# Fitting an antibody to a helical patch of charge and grease

Acidic side chains are awkward to bury: once stripped of water, they need hydrogen bonds or opposite charges in return. This site, on a cyclic-phosphate processing receiver domain-containing protein from Streptomyces, mixes several of them with hydrophobic residues and a lysine. A binder has to cover the greasy parts without stranding the charges.

Target sequence: MAGLYIDDLRNPQQPLDIARNSQEAINYVKQNGCPSYISFDHDLGGDDTAMNFVKWLVEYDMDQNGTVIPENFDFNVHSAN

Starting antibody Fv: VH: EVQLVQSGAEVKKPGASVKVSCKASGYNITDFYIHWVRQAPGQGLEWMGRIDLDSGDTNYAQKFQGRVTMTRDTSISTAYMELSRLRSDDTAVYYCARLRFGYWGQGTLVTVSS VL: QSVLTQPPSVSEAPRQRVTISCSGSSSSLANRDVHWYQQLPGKAPKLLIYYNDLRPAGVSDRFSGSKSGTSASLAISGLQSEDEADYYCAAWFSNPKDLVFGGGTKLTVL

Predicted structure:
């Protein structure tokens, strides 16, 4: 299952692709399409948050006639604590 | 804060071309499309096309195919729209926009008159 | 002349509710998402509703969108004088692949 793990520090236990900040996640989606699964850490270092990526994803999908986010899309917010 | 700042008003004669600039700031401009939308006086909004500032890929409204060219220069965070073979009914305010809430340029009045 | 048809104007008294319709003239809206823009006098447009019925942050819950298979509607409840504006629906069309705005509806609060 293709998926993306967005975390500035940690690695996933599953074989997911990794983005270390919101910009890497954006670049990943532009290059590979939106995966059907994304796991986020809320805080991505400095002023960067998973919300920055989510806001981008919605706008990008809107600009593409709703064709970016797959119909079977699923997500998780993982915590460091 | 996100800002889109456009070039100033232009007066053109029929048959000329106009090139409107749109300088973006407050975000990474290669992440998003820029759309161009025009509005003739007292009329509605008319979509002209969009450009992916990352790749330079464009999508033009069918009405403007062959007359519009959209380009960008990412080194100065600027998008451009050029409309050629102008006629009087091209008189309008031309907007650049990210179509998301609140992200429109101030508009550029282009007047085409003989 | 837009492929998306809106009434040219609507009016309603303050504190009342109004709806603005949007329908396709040459193709169905059944498989198309509809977005709504508000343009206050002398201002650039702003996104009001996206994907038929979602509100961006900062947009009042007095504004709501809906879509049946053949048309879309914007509803505004509790009308205020500040709601006087032009309202545009928009949708992507696949042949050609254009973003299309409706002709616009002028709302007057009387």
């Amino acid at each position: 299952m293709a998926g993306l793990y967005i975390d500035d520090l940690r690695n996933p236990q599953q074989p997911l692709d990794i983005a270390r900040n919101s910009q890497e996640a954006i670049n990943y989606v532009k290059q590979n399409g939106c995966p059907s699964y994304i796991s986020f850490d809320h805080d991505l270092g400095g002023d960067d948050t998973a919300m920055n990526f989510v806001k981008w994803l919605v706008e990008y999908d809107m600009d593409q006639n709703g064709t970016v986010i797959p119909e079977n899309f699923d997500f998780n917010v993982h915590s460091a604590n | 804060e996100v800002q889109l700042v456009q070039s100033g008003a232009e007066v053109k004669k029929p048959g000329a071309s106009v090139k409107v600039s749109c300088k973006a700031s407050g975000y990474n401009i290669t992440d998003f499309y820029i759309h161009w939308v025009r509005q003739a006086p007292g009329q509605g909004l008319e979509w002209m096309g969009r450009i992916d500032l990352d790749s330079g890929d464009t999508n033009y409204a069918q009405k403007f195919q062959g007359r519009v060219t959209m380009t960008r220069d990412t080194s100065i965070s600027t998008a451009y729209m050029e409309l050629s073979r102008l006629r009087s009914d091209d008189t309008a305010v031309y907007y650049c926009a990210r179509l998301r809430f609140g992200y429109w340029g101030q508009g550029t009045l282009v007047t085409v008159s003989s | 002349q837009s492929v998306l048809t809106q009434p040219p104007s609507v009016s309603e008294a303050p504190r009342q509710r109004v709806t603005i319709s949007c329908s396709g003239s040459s193709s169905s809206l059944a498989n198309r998402d509809v977005h709504w823009y508000q343009q206050l006098p002398g201002k650039a447009p702003k996104l009001l509703i996206y994907y038929n019925d979602l509100r961006p942050a900062g947009v009042s819950d007095r504004f709501s969108g809906s879509k049946s298979g053949t048309s879309a509607s914007l509803a505004i409840s509790g009308l205020q004088s500040e709601d006087e504006a032009d309202y545009y629906c928009a949708a992507w069309f696949s042949n050609p692949k254009d973003l299309v705005f409706g002709g616009g509806t002028k709302l007057t609060v009387l």

Every structure and outcome here is a computed prediction, with no assay behind it. H: and L: mark the antibody's heavy and light chains, each numbered sequentially, and unprefixed residues belong to the target. Each mutant is built on the incumbent, the best design so far, and compared with it.

## CDR-H3 and its neighbours around E59

The first swap is H:L99K, at a leucine that only grazes E59. The modelled interaction gets much weaker. No reliable pose emerges, so the cause is a guess: despite the acids nearby, a long, charged side chain may not fit here. The starting design remains the incumbent.

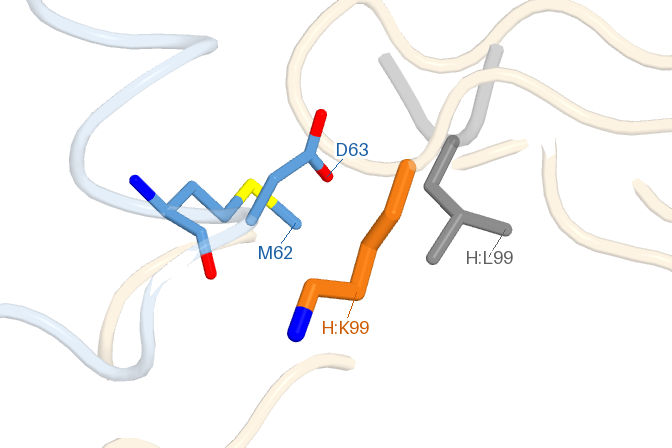
H:L99K overlaid on the incumbent's pose, with the old side chain gray, the new one orange and target residues M62 and D63 blue. Here and below, any dashes link polar atoms that lie close in one sampled model; the text counts only contacts that most of the models share.

H:N28S/H:D54K/H:R98N changes a hydrogen-bond partner of Q23 and the salt-bridge partners of K30 and E59, respectively. It scores far below the incumbent, and its placement is uncertain. Removing two charge pairs and setting a lysine against K30 are plausible causes.

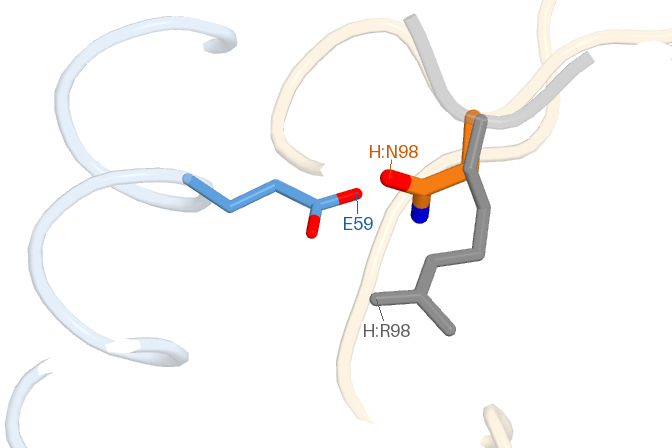
H:R98N near E59, overlaid on the incumbent's pose.

H:R100L/L:Y50F/L:Y51A spans both chains. H:R100 rests against E59, and L:Y50 against V58 and M62. L:Y51 hydrogen-bonds to D61 and the backbone of D61 and M62, while touching M62 and G66. The predicted effect is strongly negative, with no dependable pose. Alanine cannot do the many jobs of L:Y51, though any of the swaps could contribute.

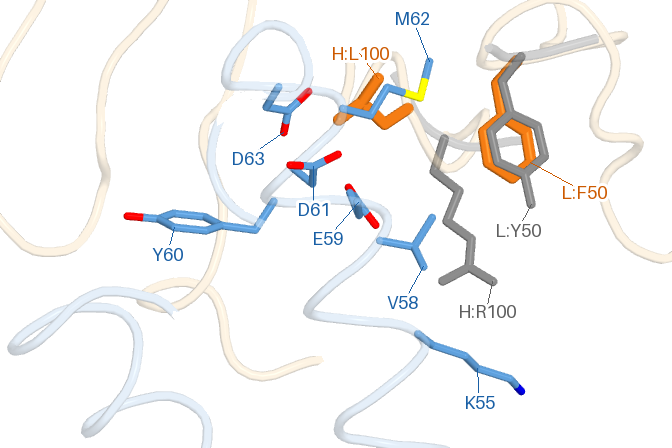
H:R100L/L:Y50F overlaid on the incumbent's pose, beside target residues including V58, E59 and M62.

H:F32Y adds a hydroxyl to a ring lying against W56 and E59. The modelled interaction is essentially unchanged. Tyrosine keeps both contacts, while L:Y51 loses touch with G66. The hydroxyl seems tolerated but finds no partner on the target, and the swap is not kept.

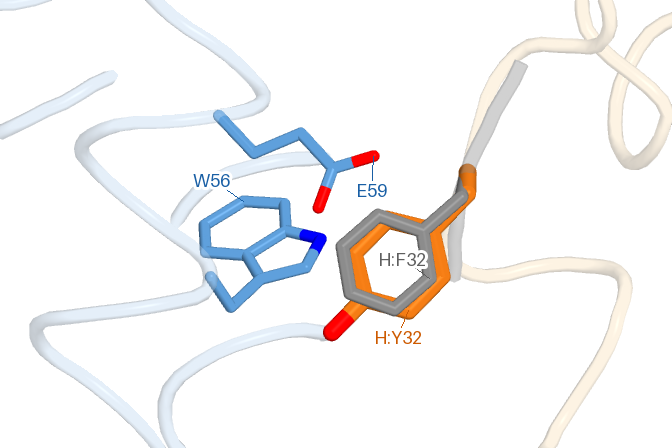
H:F32Y beside W56 and E59.

H:L99Y puts an aromatic ring in place of the leucine that skims E59. It is predicted to impair binding, and the model cannot place the antibody with confidence. Together with the lysine result, this suggests limited room at H:99.

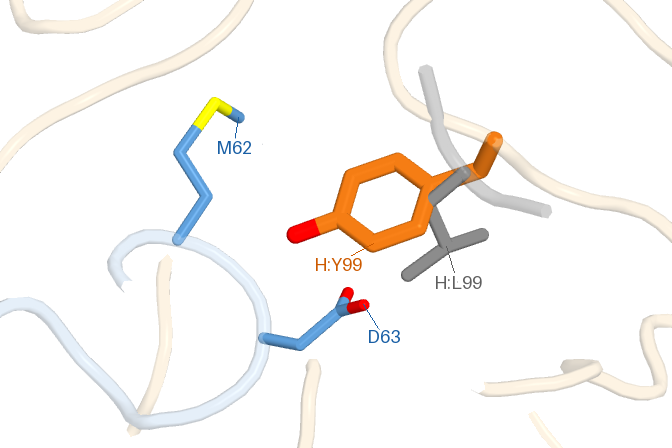
H:L99Y near M62 and D63.

## The aromatic contacts along the helices

In H:Y33L/H:D52W/L:Y51A, H:Y33 starts out against Y60, D63 and Q64, hydrogen-bonding to the last. H:D52 pairs with K30, and L:Y51 grips D61 and M62. The mutant scores below the incumbent and lacks a trustworthy pose. All three new side chains are largely hydrophobic, so lost polar contacts may be to blame.

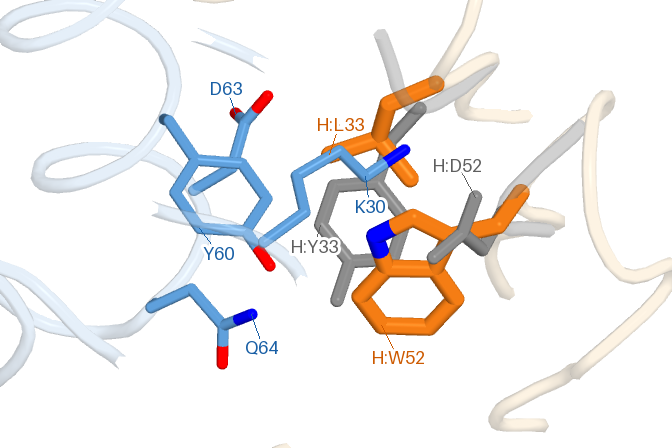
H:Y33L/H:D52W overlaid on the incumbent's pose, with K30, Y60, D63 and Q64.

Next comes H:D31G/H:F32W/L:W92F. H:D31 hydrogen-bonds to Q23, touches I26 and bonds to W56 through a backbone contact; H:F32 leans on W56 and E59. L:W92 hydrogen-bonds to the M62 backbone and covers D63 and N65. Predicted binding is severely impaired, and no clear pose results. Glycine has no side chain for Q23, phenylalanine lacks the indole NH, and the larger ring at H:32 may crowd its neighbours.

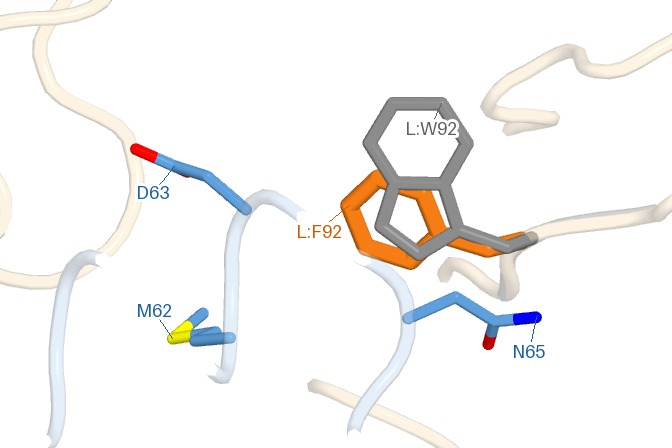
L:W92F overlaid on the incumbent's pose, near M62, D63 and N65.

## The polar partners of D63, K30 and E59

H:R50K/H:L99F/L:Y50K alters an arginine bonded to the D63 backbone, the leucine near E59 and the tyrosine over V58 and M62. The modelled interaction becomes far weaker, leaving the pose unresolved. A lysine facing two hydrophobic residues is one suspect, and extra bulk at H:99 another.

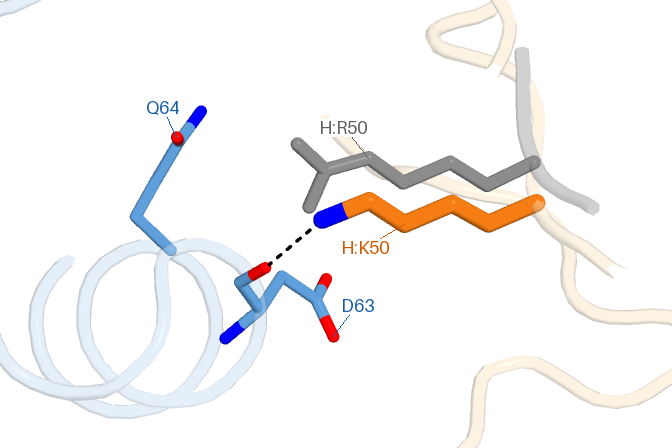
H:R50K beside D63 and Q64.

H:H35R/H:R50H/H:D54E keeps the same broad chemistry in different shapes. H:H35 hydrogen-bonds to D63 and sits against it, H:R50 reaches its backbone, and H:D54 pairs with K30. The result scores far below the incumbent, without a convincing pose. These contacts probably depend on reach and angle as well as charge.

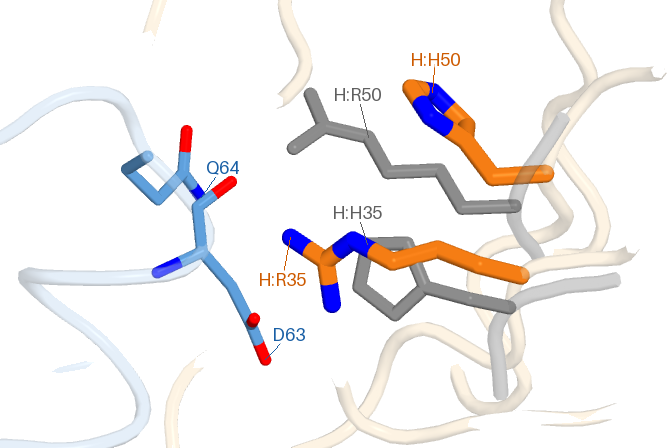
H:H35R/H:R50H overlaid on the incumbent's pose, near D63 and Q64.

H:D54N turns the aspartate paired with K30 into a neutral amide of nearly the same shape. The predicted effect is large and negative. There is no reliable structure to inspect, but such a small change on its own points to the charge as important.

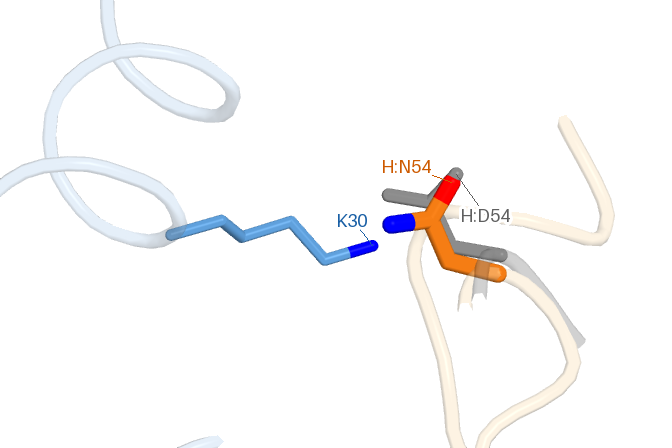
H:D54N beside K30.

H:Y33F/L:Y50F/L:Y51V replaces three tyrosines: one bonded to Q64, one covering V58 and M62, and one bonded to D61 and the nearby backbone. The modelled interaction weakens and the pose is uncertain. Without their hydroxyls, H:33 and L:51 cannot make those hydrogen bonds, which may explain the decline.

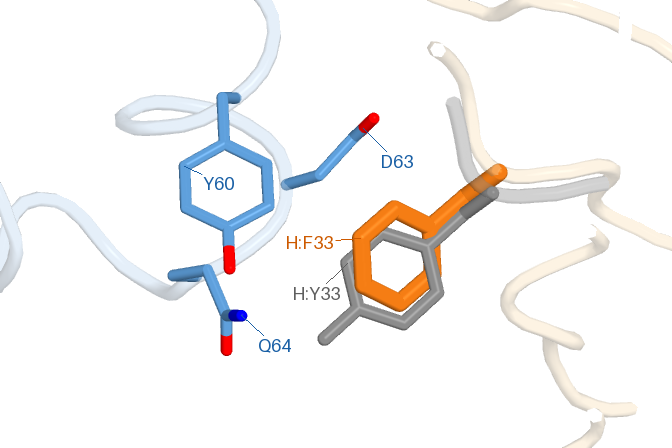
H:Y33F beside Y60, D63 and Q64.

H:Y33Q/H:D54I/H:L99T changes the ring over Y60, D63 and Q64, the salt bridge to K30 and the light contact with E59. It is predicted to impair binding greatly, and no firm pose is found. Given H:D54N, losing that charge could be enough, so this says little about threonine at H:99.

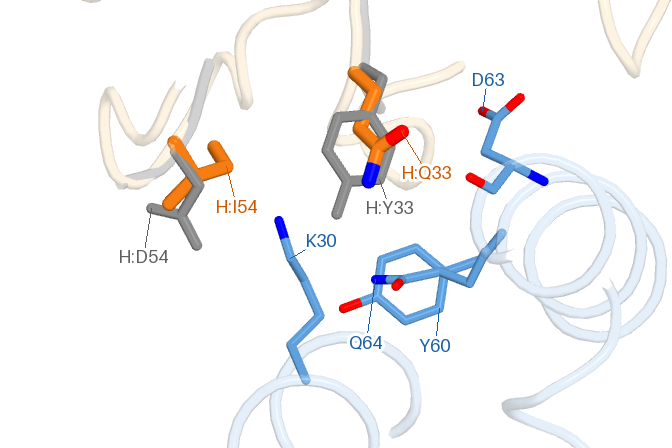
H:Y33Q/H:D54I overlaid on the incumbent's pose, with K30, Y60, D63 and Q64.

H:R98H alone replaces the arginine paired with E59. The modelled interaction gets much weaker, again with no dependable pose. Histidine is shorter and mostly neutral, so it probably cannot sustain the salt bridge, and neither could the earlier asparagine.

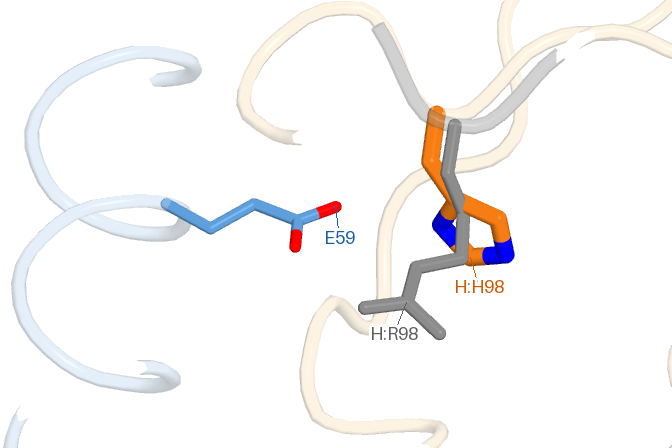
H:R98H near E59, overlaid on the incumbent's pose.

## CDR-H1, from Q23 to Q64

H:N28T/H:D31N/L:F93G changes two hydrogen-bond partners of Q23, of which H:D31 also meets I26 and W56, plus a phenylalanine with no consistent target contact. The predicted effect is positive, and this mutant becomes the incumbent.

H:N31 keeps all the aspartate's contacts, while H:T28 only brushes Q23 and L:G93 grazes N65. Elsewhere, H:Y33 loses its bond to Q64 and L:Y51 its contact with G66. The contacts do not explain the gain. Shedding a negative charge near an acidic surface might help, but no swap is tested alone.

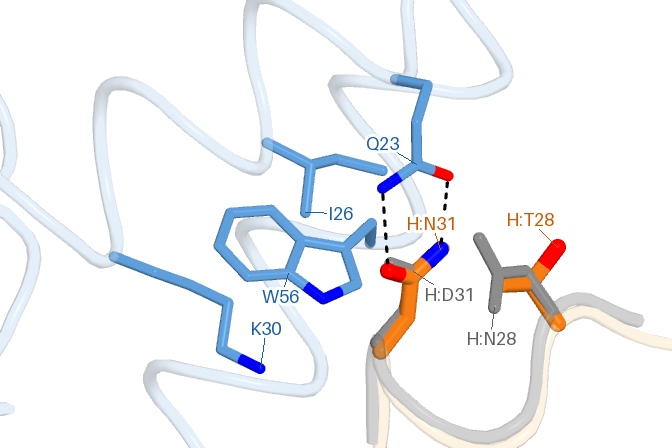
H:D31N/H:N28T beside Q23, I26, K30 and W56.

H:Y33K offers a positive charge in place of the ring lying across Y60, D63 and Q64. It scores below the incumbent and is dropped. The lysine touches only D63 and forms no salt bridge, suggesting that the ring's broad coverage is worth more here than a charge.

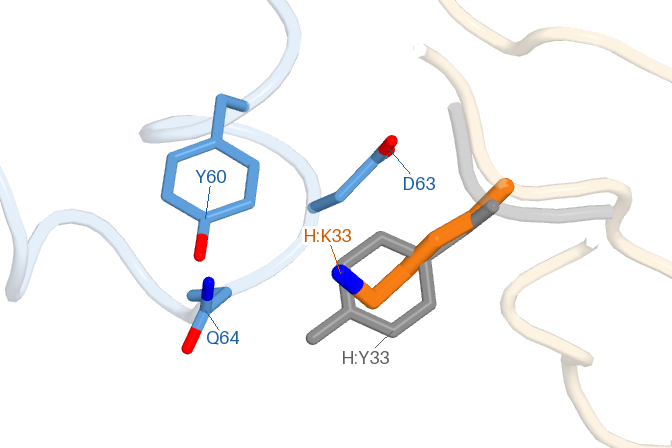
H:Y33K beside Y60, D63 and Q64.

## CDR-H3 against E59, M62 and D63

H:R100A trims an arginine that, in the incumbent, lies against V58 and E59. The modelled interaction gets stronger, and the swap is carried forward.

Alanine touches E59 and M62, and neighbouring H:F101 now meets V58 and E59. H:Y33 regains its hydrogen bond to Q64, though it no longer packs against it. The arginine had no salt bridge to lose, and removing its bulk probably lets the loop settle closer. The earlier leucine came with two other swaps, so it cannot be judged separately.

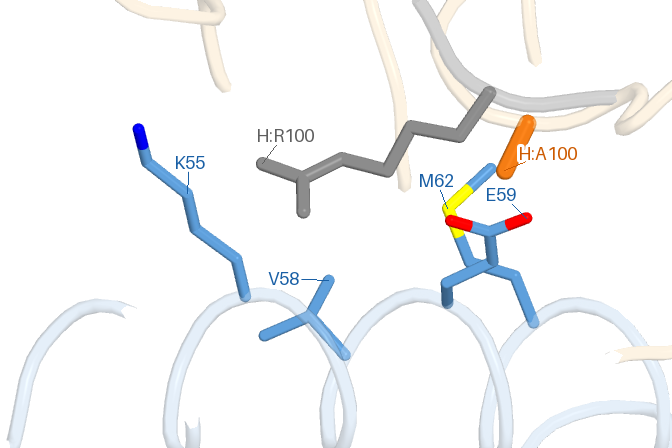
H:R100A beside K55, V58, E59 and M62.

H:F32Y/H:L99S/L:D33N changes the ring on W56 and E59, the leucine at the edge of E59 and an aspartate without a lasting target contact. It is predicted to improve binding and takes over as the incumbent.

H:S99 hydrogen-bonds to D63, and H:A100 gains a backbone hydrogen bond with the same residue. H:Y32 touches only W56, and L:N33 skims G66. H:F101 loses its new contacts, and H:H35 stops packing against D63 but keeps its hydrogen bond. A small donor plausibly suits H:99 where larger residues did not. H:F32Y was neutral in an earlier background, but the credit here cannot be divided.

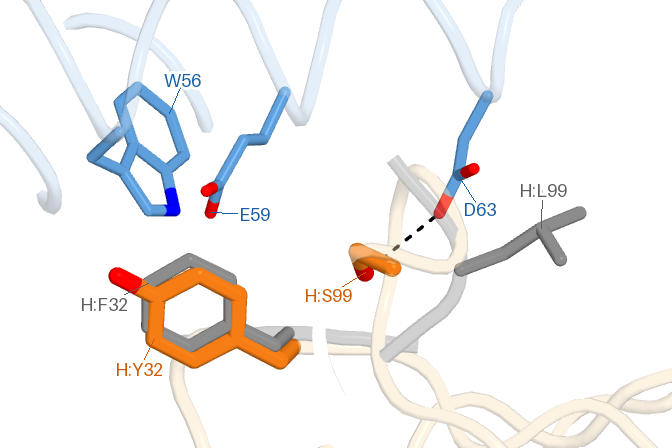
H:F32Y/H:L99S beside W56, E59 and D63.

## What this target wants

That last mutant is the overall best. It carries H:N28T/H:D31N/H:F32Y/H:L99S/H:R100A/L:D33N/L:F93G and scores far above the start, although its predicted interface is only moderately confident.

Final design: VH: EVQLVQSGAEVKKPGASVKVSCKASGYTITNYYIHWVRQAPGQGLEWMGRIDLDSGDTNYAQKFQGRVTMTRDTSISTAYMELSRLRSDDTAVYYCARSAFGYWGQGTLVTVSS VL: QSVLTQPPSVSEAPRQRVTISCSGSSSSLANRNVHWYQQLPGKAPKLLIYYNDLRPAGVSDRFSGSKSGTSASLAISGLQSEDEADYYCAAWGSNPKDLVFGGGTKLTVL

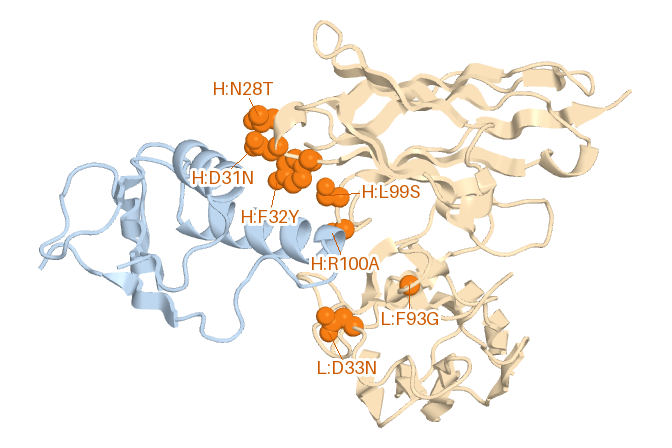
The final complex, with the target pale blue, the binder pale orange and side chains that differ from the start as orange spheres.

The predictions favor keeping two salt bridges, H:D54 to K30 and H:R98 to E59, since a single swap at either is very costly. Around D63 they favor well-placed hydrogen bonds from H:H35, H:R50 and a compact CDR-H3, with serine at H:99 and alanine at H:100. At the other edge, a neutral amide at H:31 serves Q23 and I26.

Aromatic rings cover the rest: phenylalanine or tyrosine at H:32 for W56, H:Y33 for Y60 and Q64, and L:Y50, L:Y51 and L:W92 around M62, alongside L:H35. The light-chain rings were only changed in combination, so their individual worth is less certain.

The predictions argue against neutralizing either salt bridge, crowding H:99 or stripping hydrogen-bonding groups from several rings at once. They also discourage adding positive charge just because the target is acidic: here, a cation appears to pay off only when it is positioned to reach a partner.